# Interface substitutions in an antibody Fv against a BrnT family toxin

The starting design was an antibody Fv, modelled against the N-terminal segment and neighbouring helices of a bacterial BrnT family toxin.

Target sequence: MPLYFFHWTEDIIEHLTLNGVSPDDFETVVMDEASEVTTSRSTGRPVRIGFTDDGRLLLCVFDWIDDQETEIEPRTAYEIHA

Starting design: VH: QVQLQQSGPRLVRPSQTLSLTCAISGDSISNSKHLWSWIRQSPSRGLEWLGRTFYYGSGSNEYAVSVKSRITVNPDTSRNQFTLQLNSVTPEDTALYYCARSSVKGRWGRLKYWGQGTLVTVSS VL: QSALTQPASVSGSPGQSITISCTGTSSDIGRYNYVTWYQQHPDKAPKVLLYYVSFRQSGVSSRFSGSKSGNTASLTISGLQAEDQADYHCSSYESPNQLVFGGGTKLTVL

Modelled complex:
Amino acid sequence: MPLYFFHWTEDIIEHLTLNGVSPDDFETVVMDEASEVTTSRSTGRPVRIGFTDDGRLLLCVFDWIDDQETEIEPRTAYEIHA
Amino acid sequence: QVQLQQSGPRLVRPSQTLSLTCAISGDSISNSKHLWSWIRQSPSRGLEWLGRTFYYGSGSNEYAVSVKSRITVNPDTSRNQFTLQLNSVTPEDTALYYCARSSVKGRWGRLKYWGQGTLVTVSS
Amino acid sequence: QSALTQPASVSGSPGQSITISCTGTSSDIGRYNYVTWYQQHPDKAPKVLLYYVSFRQSGVSSRFSGSKSGNTASLTISGLQAEDQADYHCSSYESPNQLVFGGGTKLTVL
Repeated sequence: MPLYFFHWTEDIIEHLTLNGVSPDDFETVVMDEASEVTTSRSTGRPVRIGFTDDGRLLLCVFDWIDDQETEIEPRTAYEIHA
Repeated sequence: QVQLQQSGPRLVRPSQTLSLTCAISGDSISNSKHLWSWIRQSPSRGLEWLGRTFYYGSGSNEYAVSVKSRITVNPDTSRNQFTLQLNSVTPEDTALYYCARSSVKGRWGRLKYWGQGTLVTVSS
Repeated sequence: QSALTQPASVSGSPGQSITISCTGTSSDIGRYNYVTWYQQHPDKAPKVLLYYVSFRQSGVSSRFSGSKSGNTASLTISGLQAEDQADYHCSSYESPNQLVFGGGTKLTVL
């Protein structure tokens, strides 16, 4: 499995920081093979649901930038509760 | 805490292969969270990333375009180390060589842990 | 030639603020937020100061800050101190699959 490339933009970093999510948190969840793979009902965007290293459950939303699905543009993320 | 200890010859003749070793303590070369790089530094070109190896997924190597035809970076799990081989060296390969560890998270930079450096002179 | 352009030297007096630039292209700094700044004292390996343009590495003083505009990243050091005298390097991702550095900047504290 190739390493994903994450295209972090300044606006998205600021947005995620307001939600208490660091770039490291987002990458942890999306790169974790145990994370749930799904799609957003409202946008159709790829979604990953999984745990950070400190035990928070995150929902992470992104776009694929490339046809080979190796490059990711993060869009939003937030903690969810079971 | 991780420590990176470098070894290898300090003088290499033109056209030969430069070989350096980076021994790891306090971590494992096969740790899938980490990336293992070689970097060099010279007065004329500053810092140059040369390449890296890692075990995330099935493992992989990535090399700088400027050296990719001559470079190999090899992990060795039994000795907990990784090596740099740079073939067909010229005097322009004279530099202070470092090994370094970074994380798969934010993997394009953030070289946090460095070896002590090895000055390699390429001269006839 | 370094892929990223930094001034060869900058200087400042104790207590002043200085800024070091790092200029690339639309294939590196202009496109990605993978800018890392390193401090290097003589005979030492580089030490990470900032990553992701502006995030401080743990243990790094809040006097160090970073920003980016277009193809140029900037490191600002406020309240300059004698121990800040060092070489400073920037790095960035360059598509595809390259890590590139600036040529380095020598900071002199007068």

All structures and binding outcomes here were computed rather than measured. Binder residues carry H: (heavy chain) or L: (light chain), and unprefixed residues belong to the target. Numbering runs sequentially along each chain, not by an antibody scheme.

On the heavy side, H:Phe54, H:Tyr56, H:Val104 and H:Arg107 gathered around Leu3, while H:Lys105 and H:Arg110 formed salt bridges with Asp53 and Asp24, respectively. H:Trp108, L:Tyr32, L:Tyr34 and L:Tyr93 surrounded Phe5. Glu27 accepted hydrogen bonds from L:Tyr34, L:Tyr52 and the H:Gly106 backbone. Each candidate was built on and compared with the baseline, meaning the best design so far.

## H:Arg107His

Predicted affinity after H:Arg107His stood about level with the baseline's. In CDR-H3, arginine had rested against Leu3, whereas histidine met Phe5 in a shifted pose. L:Arg31 gained a salt bridge to Glu71, but the H:Arg110 bridge to Asp24 and some light-chain packing disappeared. These changes may have cancelled out, and arginine was kept.

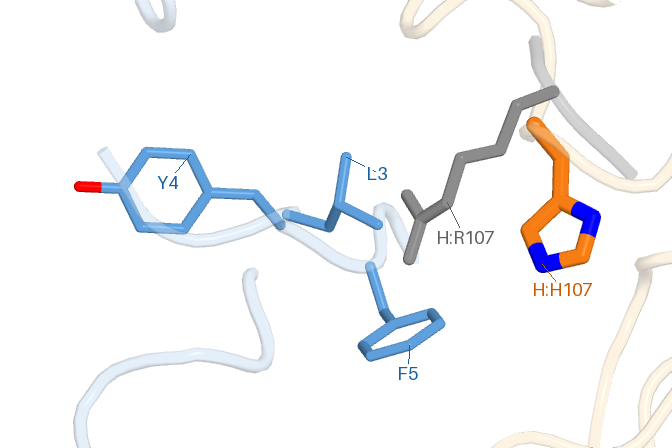
H:Arg107His near Leu3, Tyr4 and Phe5, with the old side chain gray, the new one orange and target residues blue. In every panel, a dashed line is a polar contact in that particular model; the text follows the consensus of the predictions, so the two can differ.

## L:Phe55Leu

L:Phe55Leu was predicted to be highly detrimental to binding. The CDR-L2 phenylalanine had spanned Ile13 and Pro23, and the candidate could not be placed reliably. Shorter, branched leucine perhaps lacked the reach to cover both helical residues.

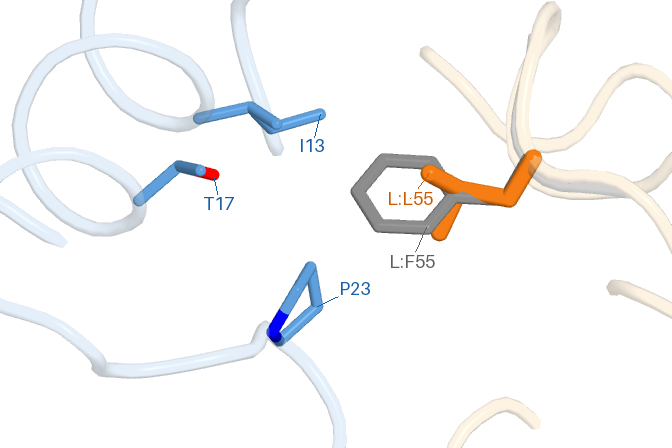
L:Phe55Leu laid onto the earlier design's pose, near Ile13, Thr17 and Pro23.

## L:Tyr32His

Against the baseline, L:Tyr32His came out far worse in prediction. This CDR-L1 tyrosine had lain against Phe5 and His7, and no dependable pose emerged with histidine. A smaller, more polar ring may have covered that strand poorly.

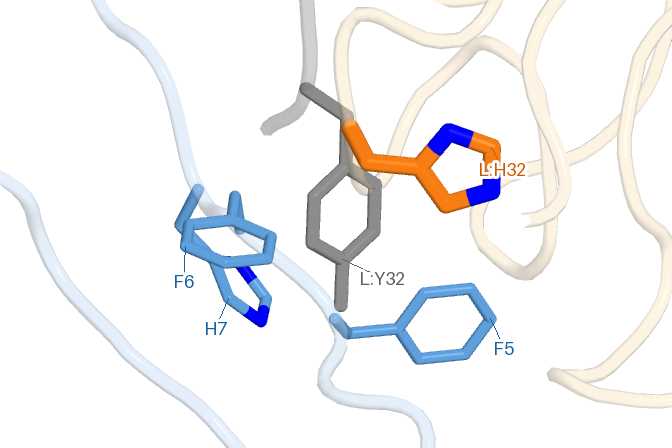
L:Tyr32His beside Phe5, Phe6 and His7.

## L:Tyr93Glu

L:Tyr93Glu was a predicted loss for binding. The CDR-L3 tyrosine had touched Phe5, while the candidate's placement was uncertain. A likely cost was bringing a carboxylate, which prefers water, next to a nonpolar ring.

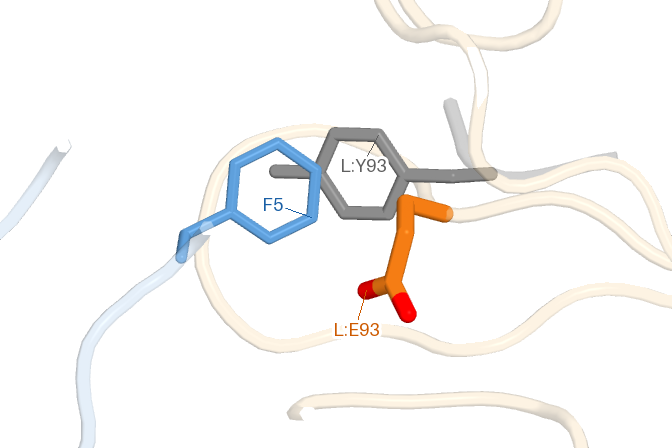
L:Tyr93Glu beside Phe5.

## H:Gly106Asp

Computed affinity after H:Gly106Asp fell far below the baseline's. Glycine had hydrogen-bonded to Glu27 through the CDR-H3 backbone, and aspartate gave no convincing pose. Adding a side chain probably crowded this spot, and a negative one could also have repelled Glu27.

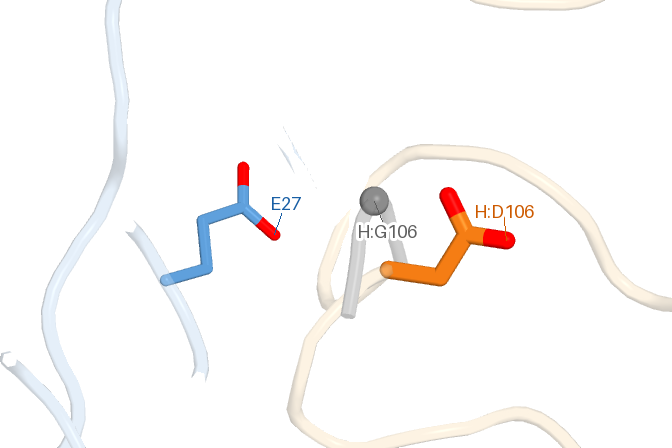
H:Gly106Asp beside Glu27.

## L:Tyr34Trp

Applied to this binder, L:Tyr34Trp was predicted to harm binding severely. The CDR-L1 tyrosine had contacted Phe5 and Trp8 while hydrogen-bonding to Glu27 and the Phe6 backbone. The candidate had no trustworthy pose, plausibly because tryptophan is bulkier and lacks a hydroxyl.

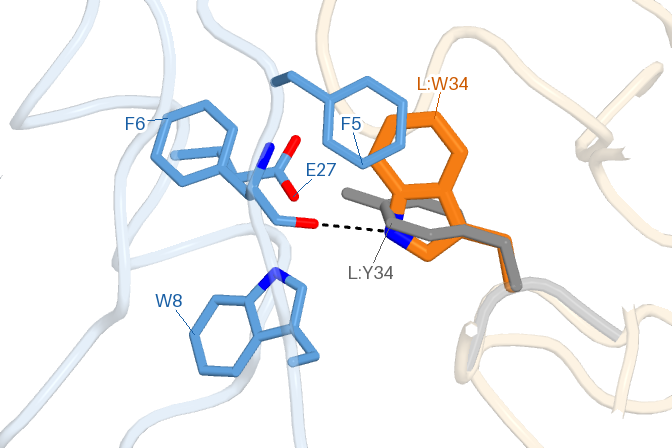
L:Tyr34Trp among Phe5, Phe6, Trp8 and Glu27.

## H:Phe54Leu + H:Tyr56Thr + L:Phe55Met

H:Phe54Leu + H:Tyr56Thr + L:Phe55Met was modelled as roughly equivalent to the baseline and was not adopted. In CDR-H2, leucine still reached Leu3, but threonine gave up the tyrosine's contacts with Met1, Leu3 and Met31. L:Met55 only grazed Ile13, Ser22 and Pro23, and H:Val104 lost Met31. The thinner contacts did not explain the level result.

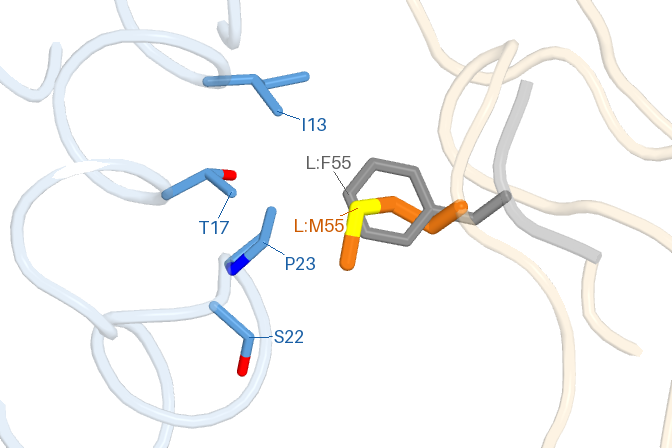
L:Phe55Met near Ile13, Thr17, Ser22 and Pro23.

## H:Val104Leu + H:Arg110Leu + L:Tyr32Phe

H:Val104Leu + H:Arg110Leu + L:Tyr32Phe was a large computed loss for binding. It enlarged the side chain facing Leu3 and Met31, removed the charge paired with Asp24, and deleted a hydroxyl near Phe5 and His7. No reliable pose resulted, and the effect could not be assigned to one substitution.

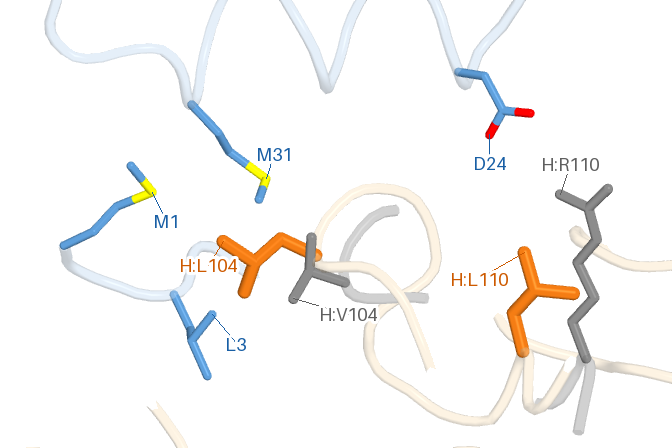
H:Val104Leu and H:Arg110Leu with Met1, Leu3, Asp24 and Met31.

## H:Val104Asp

Expected affinity after H:Val104Asp stood below the baseline's. The CDR-H3 valine had nestled against Leu3 and Met31, and the candidate's binding mode was unresolved. That greasy patch presumably offered a charge little compensation for shedding water.

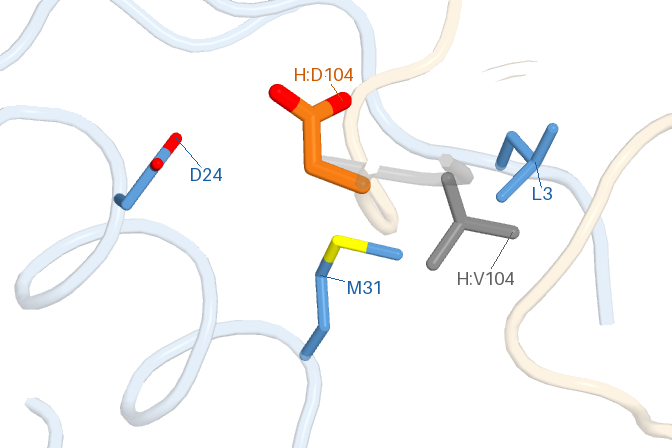
H:Val104Asp laid onto the earlier design's pose, near Leu3, Asp24 and Met31.

## H:Phe54Tyr

H:Phe54Tyr was predicted to benefit binding, and this candidate replaced the starting design as the baseline. Both rings leaned on Leu3, so the contacts did not explain the gain. Tyrosine preserved the aromatic surface while adding a hydroxyl.

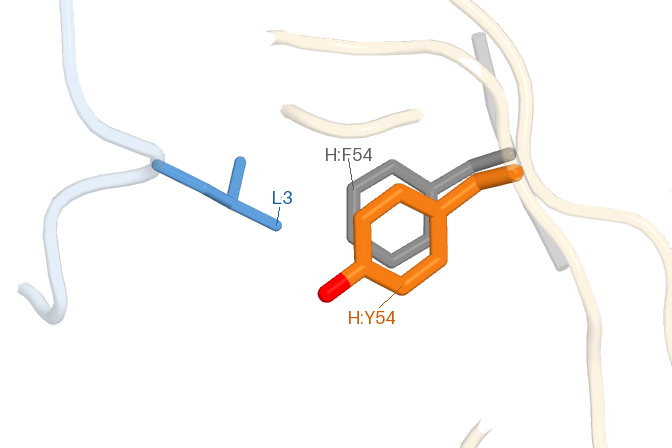
H:Phe54Tyr beside Leu3.

## H:Ser32Gly

Relative to the new baseline, H:Ser32Gly was computed to be worse and was set aside. The CDR-H1 serine had made no lasting target contact, and glycine merely brushed Met1. H:Tyr56 came away from Leu3 and Met31, suggesting an indirect effect on the neighbouring loop.

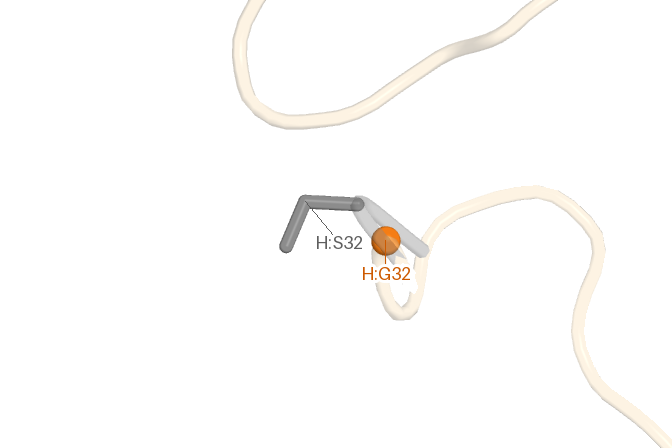
H:Ser32Gly, with no target residue close enough to be drawn.

## H:Ser32Gly + H:Trp108Pro + L:Tyr93Ala

H:Ser32Gly + H:Trp108Pro + L:Tyr93Ala was a large predicted gain for binding, and all three entered the baseline. Proline took over the tryptophan's contact with Phe5, alanine relinquished the tyrosine's, and glycine again skimmed Met1. H:Leu35 reached Leu3, and H:Tyr54 hydrogen-bonded to the Met1 backbone. H:Tyr56 settled on Met1 instead of Leu3 and Met31, while L:Asn33 lost its packing against Trp8.

Proline may have stiffened CDR-H3, and smaller side chains may have eased crowding around Phe5. Glycine alone had been unfavorable, but the other two were not isolated, so the credit belonged to the combination.

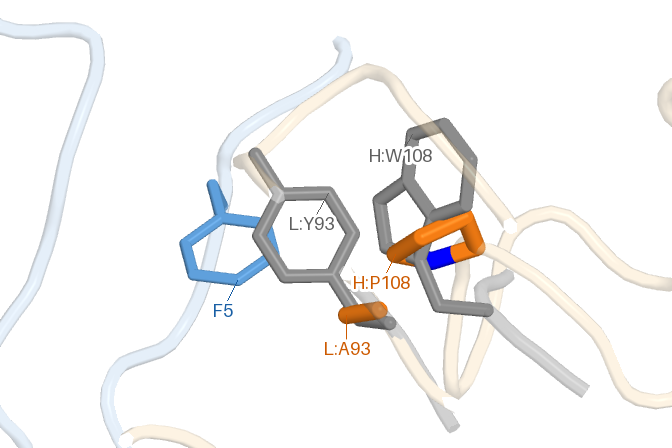
H:Trp108Pro and L:Tyr93Ala around Phe5.

## H:Val104Lys

Modelled affinity after H:Val104Lys stood far below that of the updated baseline. Lysine abandoned Leu3 and Met31 to touch Asp24, hydrogen-bond to Thr28 and pair with Asp53. H:Lys105 lost its own bridge to Asp53, and H:Gly106 its bond to Glu27. The new polar contacts apparently did not repay the lost hydrophobic packing and backbone bond.

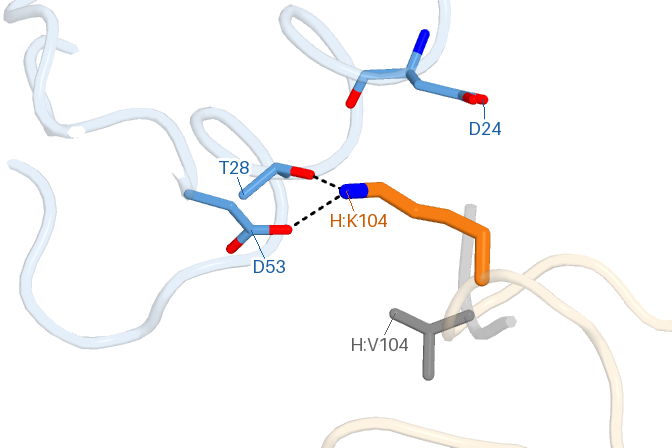
H:Val104Lys near Asp24, Thr28 and Asp53, with the old binder laid onto the new pose.

## H:Lys105Arg

H:Lys105Arg was predicted to be about neutral for binding, so lysine stayed. In CDR-H3 it had engaged Asp24, Glu27, Thr28 and Asp53, whereas arginine lay against Met1, Leu3 and Met31 and bonded to the Pro2 and Met31 backbones. H:Val104 moved from Leu3 to Asp24 and Glu27, and H:Arg107 gained a backbone bond with Tyr4. Losing the hydrogen bonds of H:Tyr54 and H:Gly106 may have offset the new contacts.

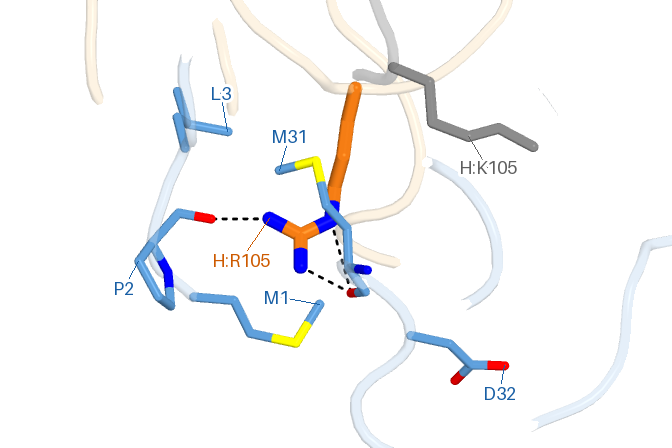
H:Lys105Arg near Met1, Pro2, Leu3 and Met31, with the old binder laid onto the new pose.

## H:Gly106Met

Compared with the baseline, H:Gly106Met fared far worse in the calculations. Methionine kept the backbone bond to Glu27 and added packing against Pro23 and Asp24, but L:Tyr34 lost its contact with Trp8 and its bond to Glu27. As with aspartate, a side chain here seemed to disturb the arrangement around Glu27.

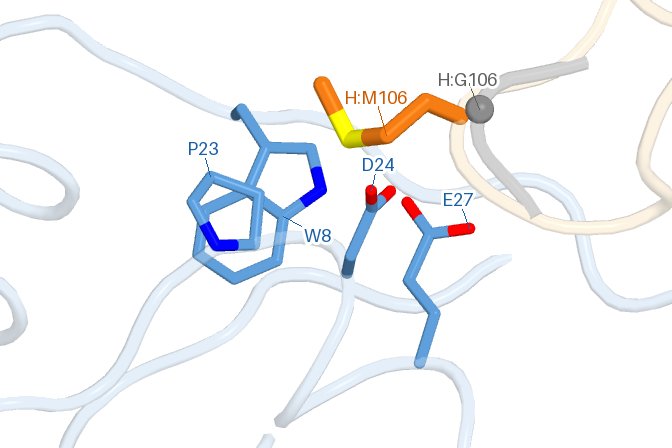
H:Gly106Met among Trp8, Pro23, Asp24 and Glu27.

## H:Arg107Ser + L:Phe55Leu + L:Ala93Pro

H:Arg107Ser + L:Phe55Leu + L:Ala93Pro was a heavy predicted loss for binding. In this baseline, arginine had touched Leu3 and bonded to the Leu3 and Tyr4 backbones, whereas serine only grazed Phe5. Leucine held Pro23 but lost Ile13. Proline reached Phe5, L:Tyr32 met His7 and L:Asn33 met Trp8. L:Phe55Leu probably contributed, given its earlier result alone, but the individual shares were unknown.

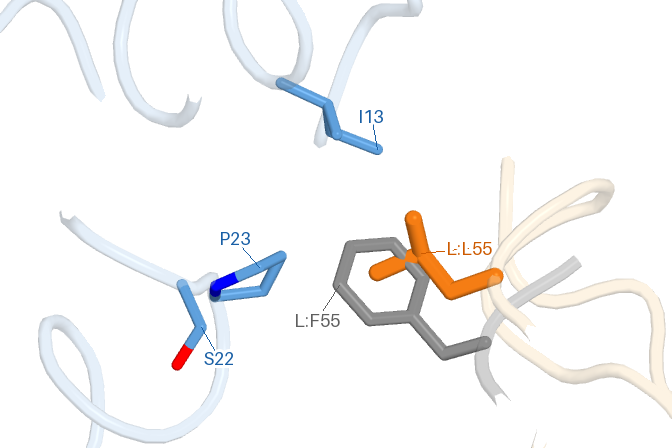
L:Phe55Leu near Ile13, Ser22 and Pro23.

## H:Lys105Gln

Predicted affinity after H:Lys105Gln stood above the baseline's, and the substitution was kept. Glutamine preserved the packing against Asp24 and Glu27 and the hydrogen bond to Thr28, without the Asp53 salt bridge. H:Leu35 also lost Leu3, and H:Tyr54 its bond to Met1. Contacts alone did not account for the gain, although a neutral amide may have been cheaper to partly bury than a charge.

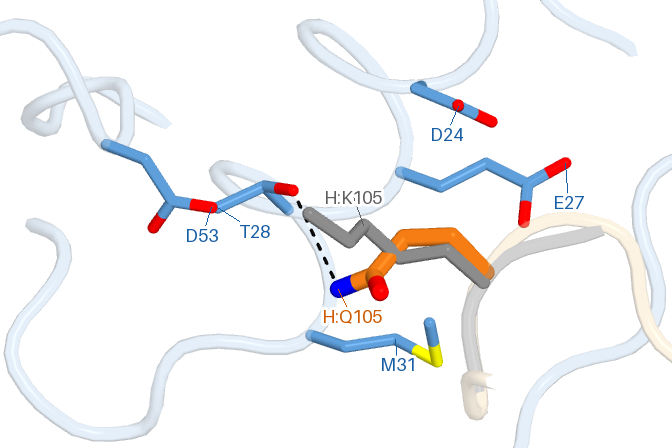
H:Lys105Gln with Asp24, Glu27, Thr28, Met31 and Asp53.

## The resulting design

The best design carried H:Ser32Gly + H:Phe54Tyr + H:Lys105Gln + H:Trp108Pro + L:Tyr93Ala. It was predicted to bind far better than the starting design, with a confidently modelled interface.

Final sequence: VH: QVQLQQSGPRLVRPSQTLSLTCAISGDSISNGKHLWSWIRQSPSRGLEWLGRTYYYGSGSNEYAVSVKSRITVNPDTSRNQFTLQLNSVTPEDTALYYCARSSVQGRPGRLKYWGQGTLVTVSS VL: QSALTQPASVSGSPGQSITISCTGTSSDIGRYNYVTWYQQHPDKAPKVLLYYVSFRQSGVSSRFSGSKSGNTASLTISGLQAEDQADYHCSSAESPNQLVFGGGTKLTVL

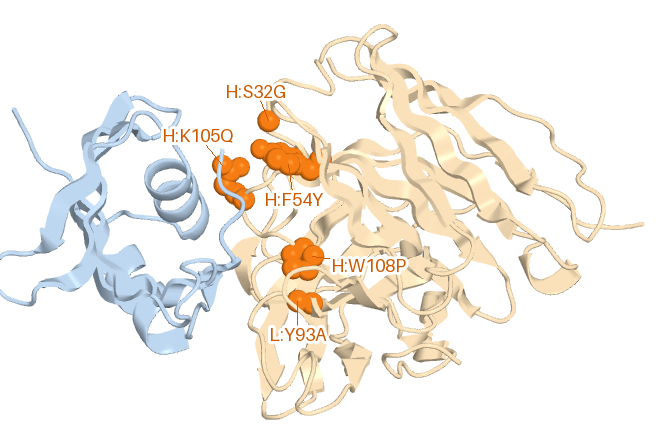
The whole final complex, with the target pale blue, the binder pale orange and side chains that differ from the start as orange spheres.

## What this target wants from a binder

Around Glu27, the predictions favored hydrogen bonds from L:Tyr34, L:Tyr52 and the backbone of an unencumbered H:Gly106. Nearby, they preferred neutral H:Gln105 to lysine as the partner for Thr28. H:Arg110 remained paired with Asp24, though it was never varied alone.

On the nonpolar surfaces, they favored compact H:Val104 against Leu3 and Met31, H:Tyr54 on Leu3, and L:Phe55 across Ile13 and Pro23. Phe5 was best served by the rings of L:Tyr32 and L:Tyr34, with the smaller H:Pro108 and L:Ala93 introduced together with H:Gly32.

The predictions argued against a charge replacing H:Val104, a side chain added to H:Gly106, and the substitutions L:Tyr32His, L:Tyr34Trp, L:Phe55Leu and L:Tyr93Glu. They also disfavored new contacts that came at the expense of L:Tyr34's hold on Trp8 and Glu27.